# Mutating a nanobody against dUTPase

The binder covers a patch of dUTPase made of helices and nearby loops, where exposed aromatic side chains lie among acidic ones. It is a 115-residue nanobody (VHH). All structures and binding effects described here are computer predictions, not measurements.

Target sequence: MISKDIDLIKEMLQMQAKLDEAIMKEYGLEEIEEEKLNMAILDEIGELTHELKANWCWWKKTQAPVDDAKVLEELVDVWHFILSYTNKFNDGVSMFDTGVVYFNQDYEFYSSKMNFDKTAFTNMLSMLIESWFDRLAVLTVITEHLGFTIEQVYSAYCDKNKVNYQRLESGY

Starting nanobody: EVQLVESGGGLVQAGESLRLSCAASGSVSDFFRIGWYRQPPGKQREGVAAINFLDEPVYAESVKGRFAISKANAKNTVYLQMNSLRPEDTAVYYCKVDMKRSRYWGQGTQVTVSS

Co-folded model of the target and the binder:
Amino acid sequence: MISKDIDLIKEMLQMQAKLDEAIMKEYGLEEIEEEKLNMAILDEIGELTHELKANWCWWKKTQAPVDDAKVLEELVDVWHFILSYTNKFNDGVSMFDTGVVYFNQDYEFYSSKMNFDKTAFTNMLSMLIESWFDRLAVLTVITEHLGFTIEQVYSAYCDKNKVNYQRLESGY
Amino acid sequence: EVQLVESGGGLVQAGESLRLSCAASGSVSDFFRIGWYRQPPGKQREGVAAINFLDEPVYAESVKGRFAISKANAKNTVYLQMNSLRPEDTAVYYCKVDMKRSRYWGQGTQVTVSS
């Protein structure tokens, strides 16, 4: 059970909804296209796996070790888009009601698989792309597997959220 | 591609029972979650009960212990047994299926519970 972490995730969902609303107003958008958001998620997963390169790139003779700060930065970018997806495509069921029950059910399931299956990490990265309705639970399990707490993600998300508002004000 | 048809709604008195059915046409073999949502008069749609691909049910707190969801795989049908109905259960009830990359809603069936 991750009840404190659920409260932090709920706060990030609220912050993301406000940021998304500000972005849509600034660019005169009436909606965020689901397929473009899916492409953004795919792109950021690629950036995340790139920062883990020392763990999987067997053909490079020398490599810098994994930089946890850069991993967290890319991980937060994945959080950004999946939070946006969850808010926009939750079909009227939110994390604040029955959505929390769905999240906990999915989290316990995927947490269990990560403990028993040597290929589970790679499979779960793939699931972020393929399985749209359990993305938030899968991402939470991936986050913990990489050695980060939800509190660390929350702190980095808040910093990134401020940067995103600054970019919006400057006409980025 | 998938059509969902709800049935079994109607008018009942408080304390009575109803059984809703949701029949799926088309392929739902790759479903992730299928379940029931409701929209009370003048309120937003809310989740009621769902069952996942591992046959694990989930319930809203307001219906826990009174409602039971079940699935008949051979008939592509999901049932919601609603016991001890209350006036606040009055709503349009919708069936929904979540697939990996798509979602489908039924048209809804009215449930009215009079005091």
């Amino acid at each position: 059970m991750i009840s404190k972490d659920i409260d932090l995730i709920k706060e990030m969902l609220q912050m993301q909804a406000k940021l998304d609303e500000a972005i849509m107003k600034e660019y005169g958008l009436e909606e965020i296209e689901e397929e473009k958001l899916n492409m953004a998620i795919l792109d950021e997963i690629g950036e995340l796996t790139h920062e883990l390169k020392a763990n999987w790139c067997w053909w490079k003779k020398t490599q810098a070790p994994v930089d946890d700060a850069k991993v967290l930065e890319e991980l937060v970018d994945v959080w950004h888009f999946i939070l946006s997806y969850t808010n926009k495509f939750n079909d009227g069921v939110s994390m604040f009601d029955t959505g929390v029950v769905y999240f906990n059910q999915d989290y316990e399931f995927y947490s269990s698989k990560m403990n028993f299956d040597k290929t589970a990490f790679t499979n779960m990265l793939s699931m972020l792309i393929e399985s749209w309705f359990d993305r938030l639970a899968v991402l939470t399990v991936i986050t913990e597997h990489l050695g980060f707490t939800i509190e660390q993600v929350y702190s980095a998300y808040c910093d990134k959220n401020k940067v995103n508002y600054q970019r919006l004000e400057s006409g980025y | 591609e998938v059509q969902l048809v709800e049935s079994g709604g109607g008018l009942v008195q408080a304390g009575e029972s109803l059984r809703l059915s949701c029949a799926a046409s088309g392929s739902v073999s790759d479903f992730f979650r299928i379940g029931w949502y409701r929209q009370p008069p003048g309120k937003q749609r809310e989740g009621v009960a769902a069952i996942n691909f591992l046959d694990e049910p989930v319930y809203a707190e307001s219906v826990k212990g009174r409602f039971a969801i079940s699935k008949a795989n051979a008939k592509n049908t999901v049932y919601l047994q609603m016991n001890s109905l209350r006036p606040e259960d009055t709503a349009v009830y919708y069936c929904k299926v979540d697939m990996k990359r798509s979602r489908y809603w039924g048209q809804g069936t009215q449930v009215t519970v009079s005091s």

Residues are numbered sequentially along each chain, not by an antibody scheme. At the start, the binder's CDR1 and CDR2 lie over the target's helical stretch from Val101 to Phe109, with CDR1 also reaching Phe133. CDR3 meets the target's Glu130 to Phe133 segment, along with Glu34, Tyr85 and Asp91. Each step mutates the reference, meaning the best design so far.

## Step 1: R33Y

Relative to the reference, R33Y is predicted to bind worse. The binder's Arg33, in CDR1, lies against the target's Tyr102 and forms a salt bridge with Asp106. With tyrosine there, the complex cannot be modelled with confidence. A ring could still meet Tyr102, but it has no positive charge to offer Asp106, which may be part of the problem.

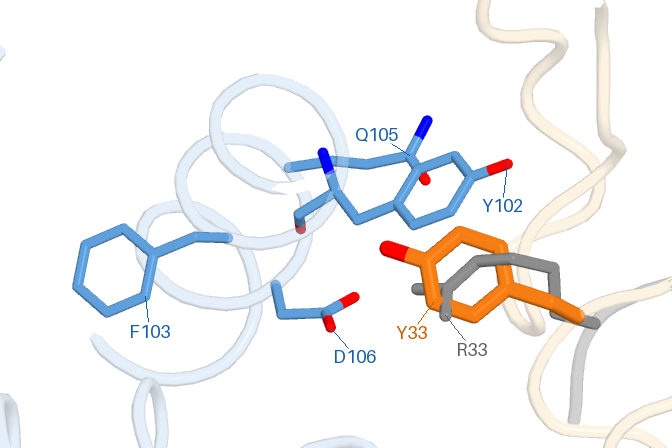
R33Y laid onto the reference pose near Tyr102, Gln105 and Asp106, with the old side chain gray, the new one orange and target residues blue. Here and below, any dashes link polar atoms that lie close in one sampled model; the text goes by what most predictions agree on, which may be fewer bonds.

## Step 2: R33K

The mutation R33K is predicted to loosen the binder's hold. Lysine keeps the positive charge, yet it also yields no reliable pose. Charge alone therefore seems insufficient. Arginine's longer reach and flat guanidinium group probably let it serve the target's Tyr102 and Asp106 together, as neither replacement can.

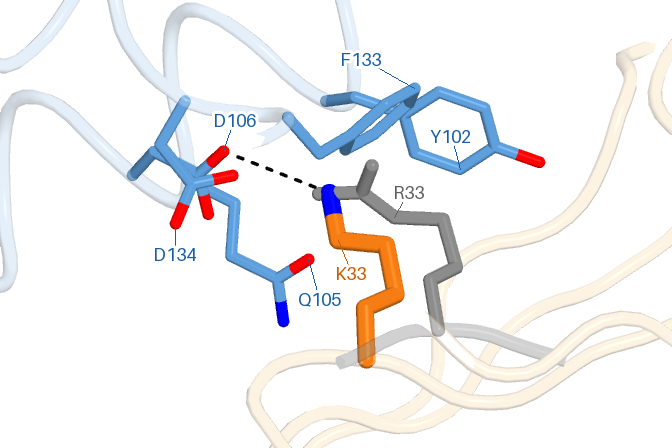
R33K with the target's Tyr102, Gln105, Asp106 and Phe133.

## Step 3: D98T

The D98T variant and the reference are expected to bind about equally. The binder's Asp98, in CDR3, rests on the target's Phe133 and sits close to the like-charged Asp91. Threonine removes that charge and keeps the Phe133 contact. Any repulsion apparently costs little, and Asp98 stays.

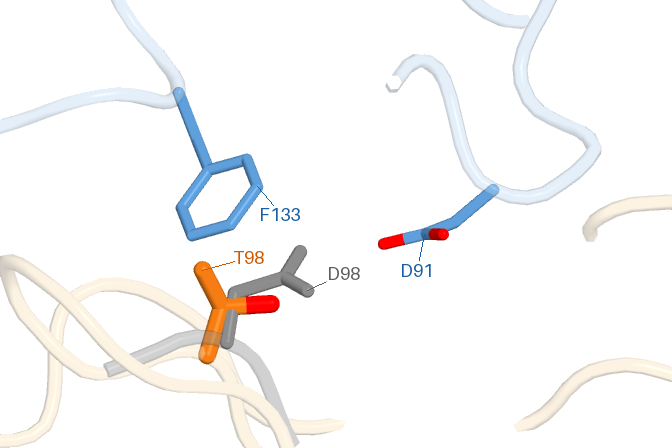
D98T with the target's Asp91 and Phe133.

## Step 4: D98G

For D98G, the modelled interface binds worse. Glycine also removes the charge near the target's Asp91, but leaves the binder's placement uncertain. Since threonine is tolerated, the position probably needs a side chain, either to rest on Phe133 or to keep CDR3 from becoming too flexible.

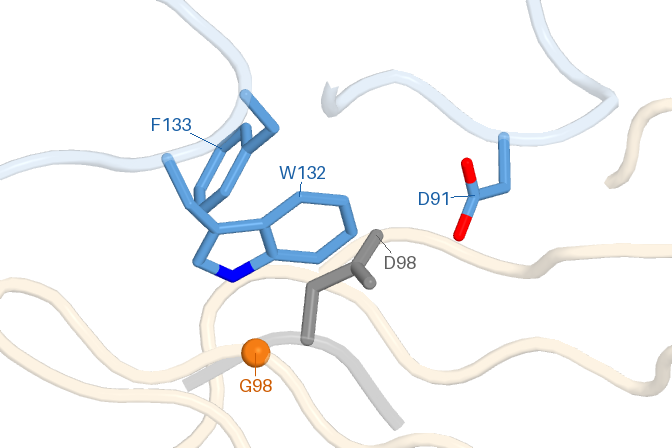
D98G with the target's Asp91, Trp132 and Phe133.

## Step 5: R103W

Against the reference, R103W loses on predicted affinity. The binder's Arg103, in CDR3, forms salt bridges with the target's Glu34 and Asp91 and a hydrogen bond to Tyr85. The tryptophan variant has no dependable pose. A bulky, neutral ring is presumably a poor substitute for a charged hydrogen-bond donor among these acidic groups.

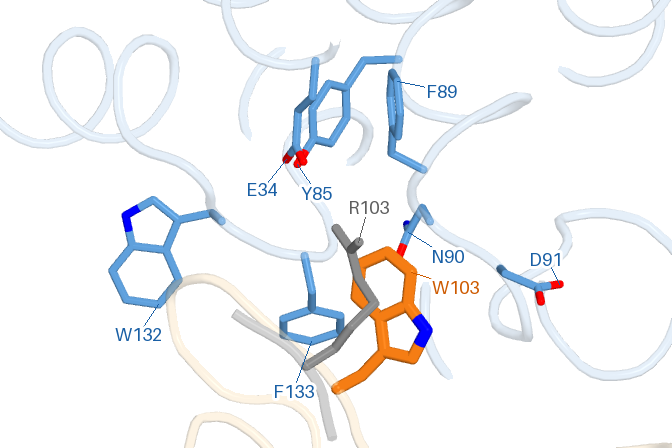
R103W among the target's Glu34, Tyr85, Phe89 and Asp91.

## Step 6: I34W

I34W brings a predicted gain in complex formation and becomes the reference. Neither isoleucine nor tryptophan at this CDR1 position touches the target consistently, so contacts do not explain the gain. This side chain usually points into a nanobody's core, where a larger one might steady the loop carrying Arg33.

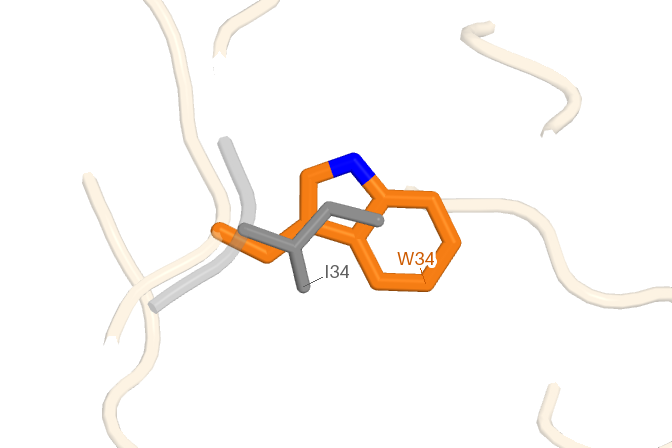
I34W, with no target residue close enough to be drawn.

## Step 7: F32M

Compared with the reference, F32M is predicted to bind better, and it is carried forward alongside I34W. Both phenylalanine and methionine at this CDR1 position lie against the target's Phe133. Elsewhere, the binder's Arg101 gains a hydrogen bond to the backbone of the target's Glu130. A slimmer side chain may let neighbouring CDR3 settle more closely.

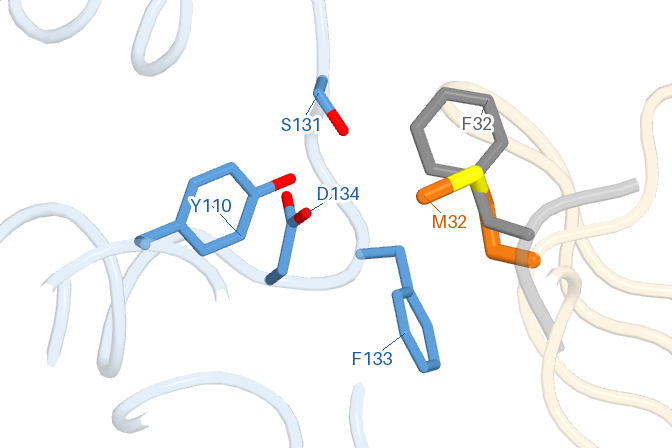
F32M with the target's Tyr110, Ser131, Phe133 and Asp134.

## Step 8: R33Y with Trp34 and Met32

In this background, R33Y makes the predicted hold much looser. The binder's Arg33 now lies against the target's Tyr102 and Phe133, hydrogen-bonds to Gln105 and the Tyr102 backbone, and keeps its Asp106 salt bridge. Tyrosine again gives no trustworthy pose, probably because it cannot reproduce this mix of packing, hydrogen bonding and charge.

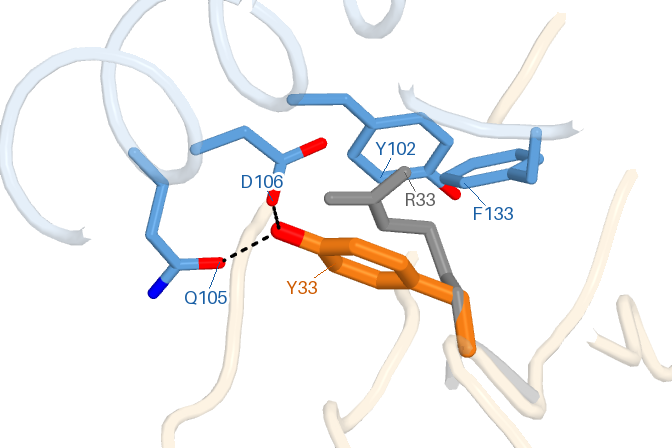
R33Y with the target's Tyr102, Gln105, Asp106 and Phe133.

## Step 9: R101N

The R101N variant is expected to bind far more weakly than the reference. The binder's Arg101, in CDR3, stretches along the target's Glu130 and Trp132 and hydrogen-bonds to the Glu130 backbone. With asparagine, no convincing complex emerges. Its amide can donate hydrogen bonds, but the side chain is likely too short to cover the tryptophan and reach that backbone.

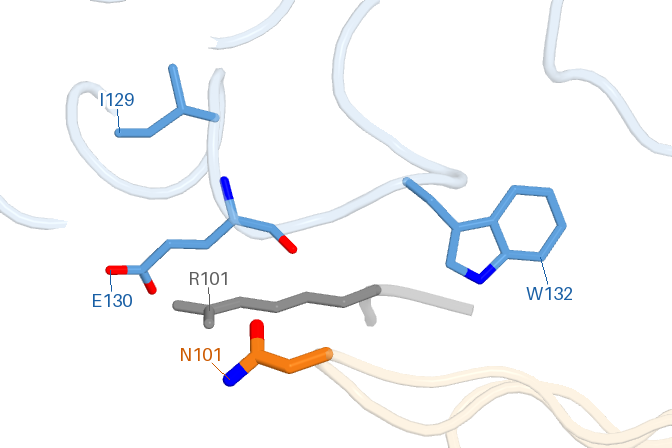
R101N with the target's Ile129, Glu130 and Trp132.

## Step 10: A50I

With A50I, the interface is computed to bind much worse. The binder's Ala50, in CDR2, sits against the target's Tyr102, and the isoleucine variant cannot be placed reliably. More hydrophobic surface helps only where there is room for it. Here a branched side chain probably crowds the tyrosine ring.

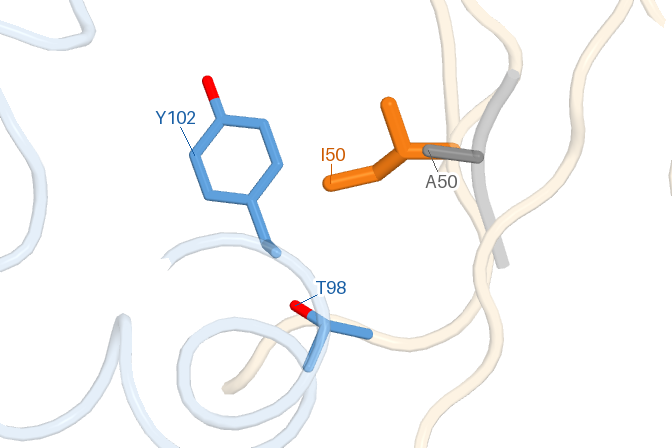
A50I with the target's Thr98 and Tyr102.

## Step 11: R103G

R103G falls far behind the reference on predicted affinity. In the reference, the binder's Arg103 pairs with the target's Glu34 and hydrogen-bonds to Tyr85 and the Phe89 backbone. Glycine offers no side chain to these partners, and the pose becomes uncertain. Since both a large and a minimal replacement do poorly, the loss of arginine's polar contacts is the likelier common cause.

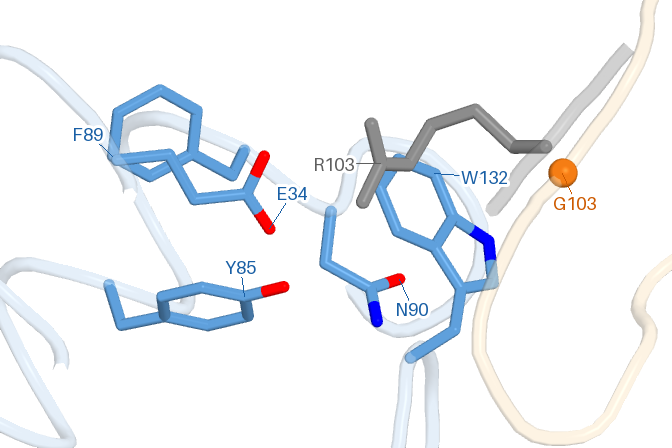
R103G with the target's Glu34, Tyr85 and Phe89.

## Step 12: K100S

The predicted consequence of K100S for complex formation is a loss. The binder's Lys100, in CDR3, rests on the target's Ser131, while its backbone hydrogen-bonds to those of Trp132 and Phe133. Serine only grazes Glu130 and Ser131, and a hydrogen bond from the binder's Gly47 backbone to the target's Thr98 also disappears. The long lysine side chain may hold the loop where the backbones can pair.

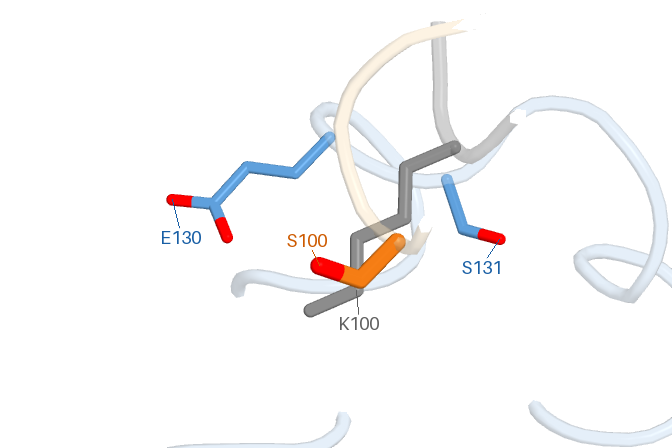
K100S with the target's Glu130 and Ser131.

## Step 13: V58A

Relative to the reference, V58A is expected to bind far better, and it joins I34W and F32M in the new reference. The binder's Val58, in CDR2, touches the target's Val101, Tyr102 and Gln105. Alanine keeps the Val101 and Tyr102 contacts, and the backbone of the binder's Pro57 gains a hydrogen bond to Gln105. The smaller side chain seems to let CDR2 approach the helix. The Gly47 bond to Thr98 is lost here too, so it appears dispensable.

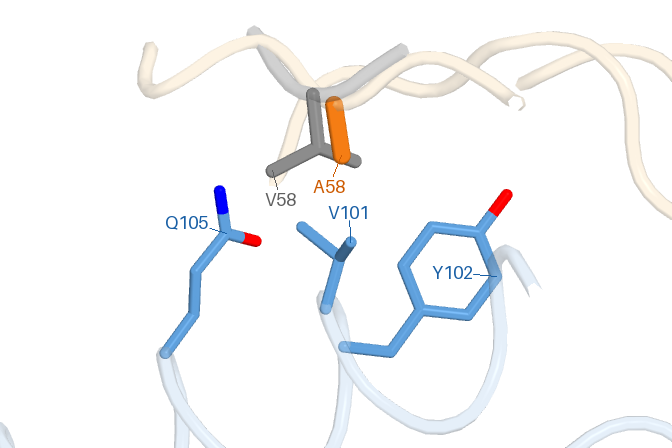
V58A with the target's Val101, Tyr102 and Gln105.

## Step 14: M99V

M99V is predicted to loosen the hold greatly. The binder's Met99, in CDR3, only brushes the target's Phe133, and valine makes no lasting contact. The larger changes are elsewhere in the binder. Lys100 loses its Ser131 contact and its backbone bond to Trp132, and Arg103 loses its bond to the Phe89 backbone.

The binder's Tyr37 gains contact with the target's Val93, and Arg103 a salt bridge with Asp91, but these evidently do not compensate. Valine branches close to the backbone and may reshape CDR3.

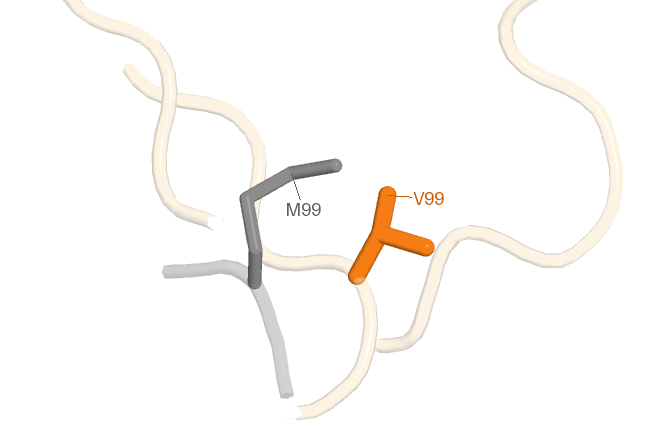
M99V, with no target residue near enough to be shown.

## Step 15: N52S

The N52S variant is modelled as binding much more weakly than the reference. Asparagine and serine at this CDR2 position both make only glancing contact with the target's Gln105, so local contacts do not explain the drop. Farther away, the binder's Arg101 loses a hydrogen bond to the backbone of the target's Ile129, which could reflect a shift of the whole binder.

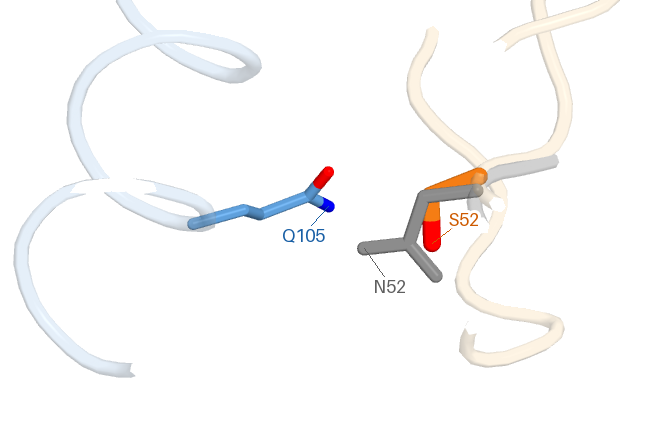
N52S beside the target's Gln105.

## Step 16: M32H

For M32H, the interface is expected to bind about the same. The binder's Met32 lies against the target's Phe133, whereas histidine hydrogen-bonds to Asp106 and rests on Asp134. The polar contacts seem roughly to repay the lost hydrophobic one. Met32 stays in the reference.

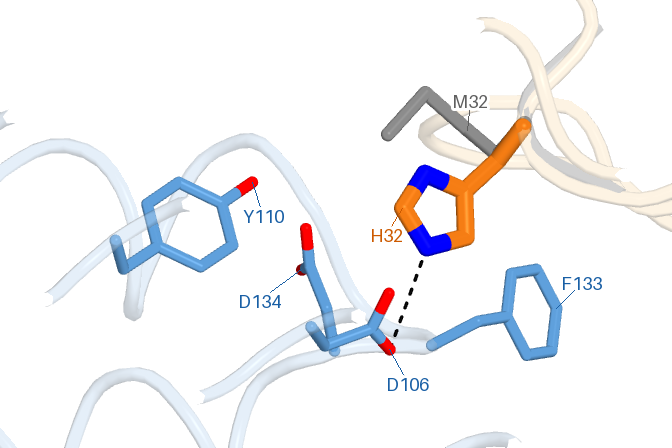
M32H with the target's Asp106, Tyr110, Phe133 and Asp134.

## Step 17: N52D

Against the reference, N52D loses heavily on predicted affinity. Aspartate nearly matches asparagine in shape, yet the light contact with the target's Gln105 gives way to a complex with no reliable pose. A negative charge may be unwelcome near this acidic surface, but neutral serine also does badly. The shared cause may be loss of the amide, which could help shape CDR2.

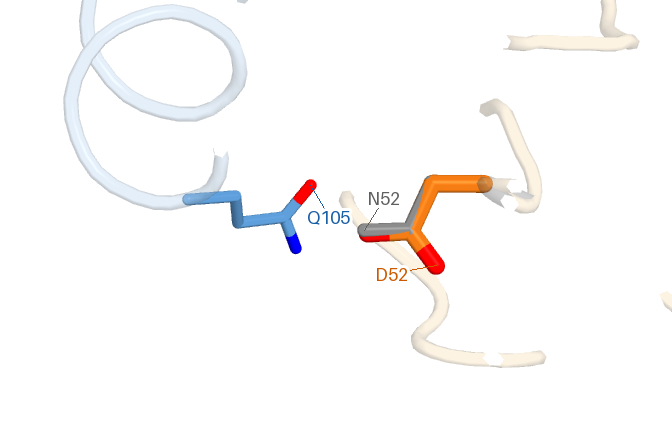
N52D laid onto the reference pose beside the target's Gln105.

## The resulting design

The best design carries F32M, I34W and V58A. It is predicted to bind far better than the starting nanobody, and its interface is modelled with confidence.

Final sequence: EVQLVESGGGLVQAGESLRLSCAASGSVSDFMRWGWYRQPPGKQREGVAAINFLDEPAYAESVKGRFAISKANAKNTVYLQMNSLRPEDTAVYYCKVDMKRSRYWGQGTQVTVSS

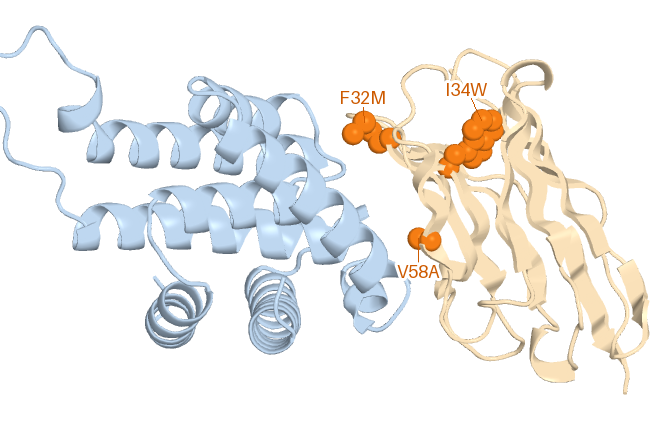
The whole final complex, with the target pale blue, the binder pale orange and the side chains that differ from the start as orange spheres.

## What this target wants from a binder

The predictions favor arginines that do several jobs at once. The binder's Arg33 lies against the target's Tyr102 and Phe133 while bonding to Gln105 and Asp106. Arg101 covers Trp132 and reaches the backbone of Ile129 and Glu130. Arg103 links Glu34, Tyr85 and the Phe89 backbone. Every replacement tried at these positions lowers predicted binding, even lysine at 33.

Facing the target's Val101 and Tyr102, the predictions favor small side chains, with alanine preferred over bulkier branched residues at binder positions 50 and 58. The binder's Phe53 and Leu54 give hydrophobic cover to the target's Phe109, though neither is varied here. Position 32 accepts methionine or histidine, and position 98 aspartate or threonine.

The models also favor Trp34, Asn52, Met99 and Lys100 in the binder, probably in part for how they support its loops. The changes they disfavor include glycine at 98, valine at 99, serine at 100, and serine or aspartate at 52. A residue that hardly touches the target is not necessarily free to change.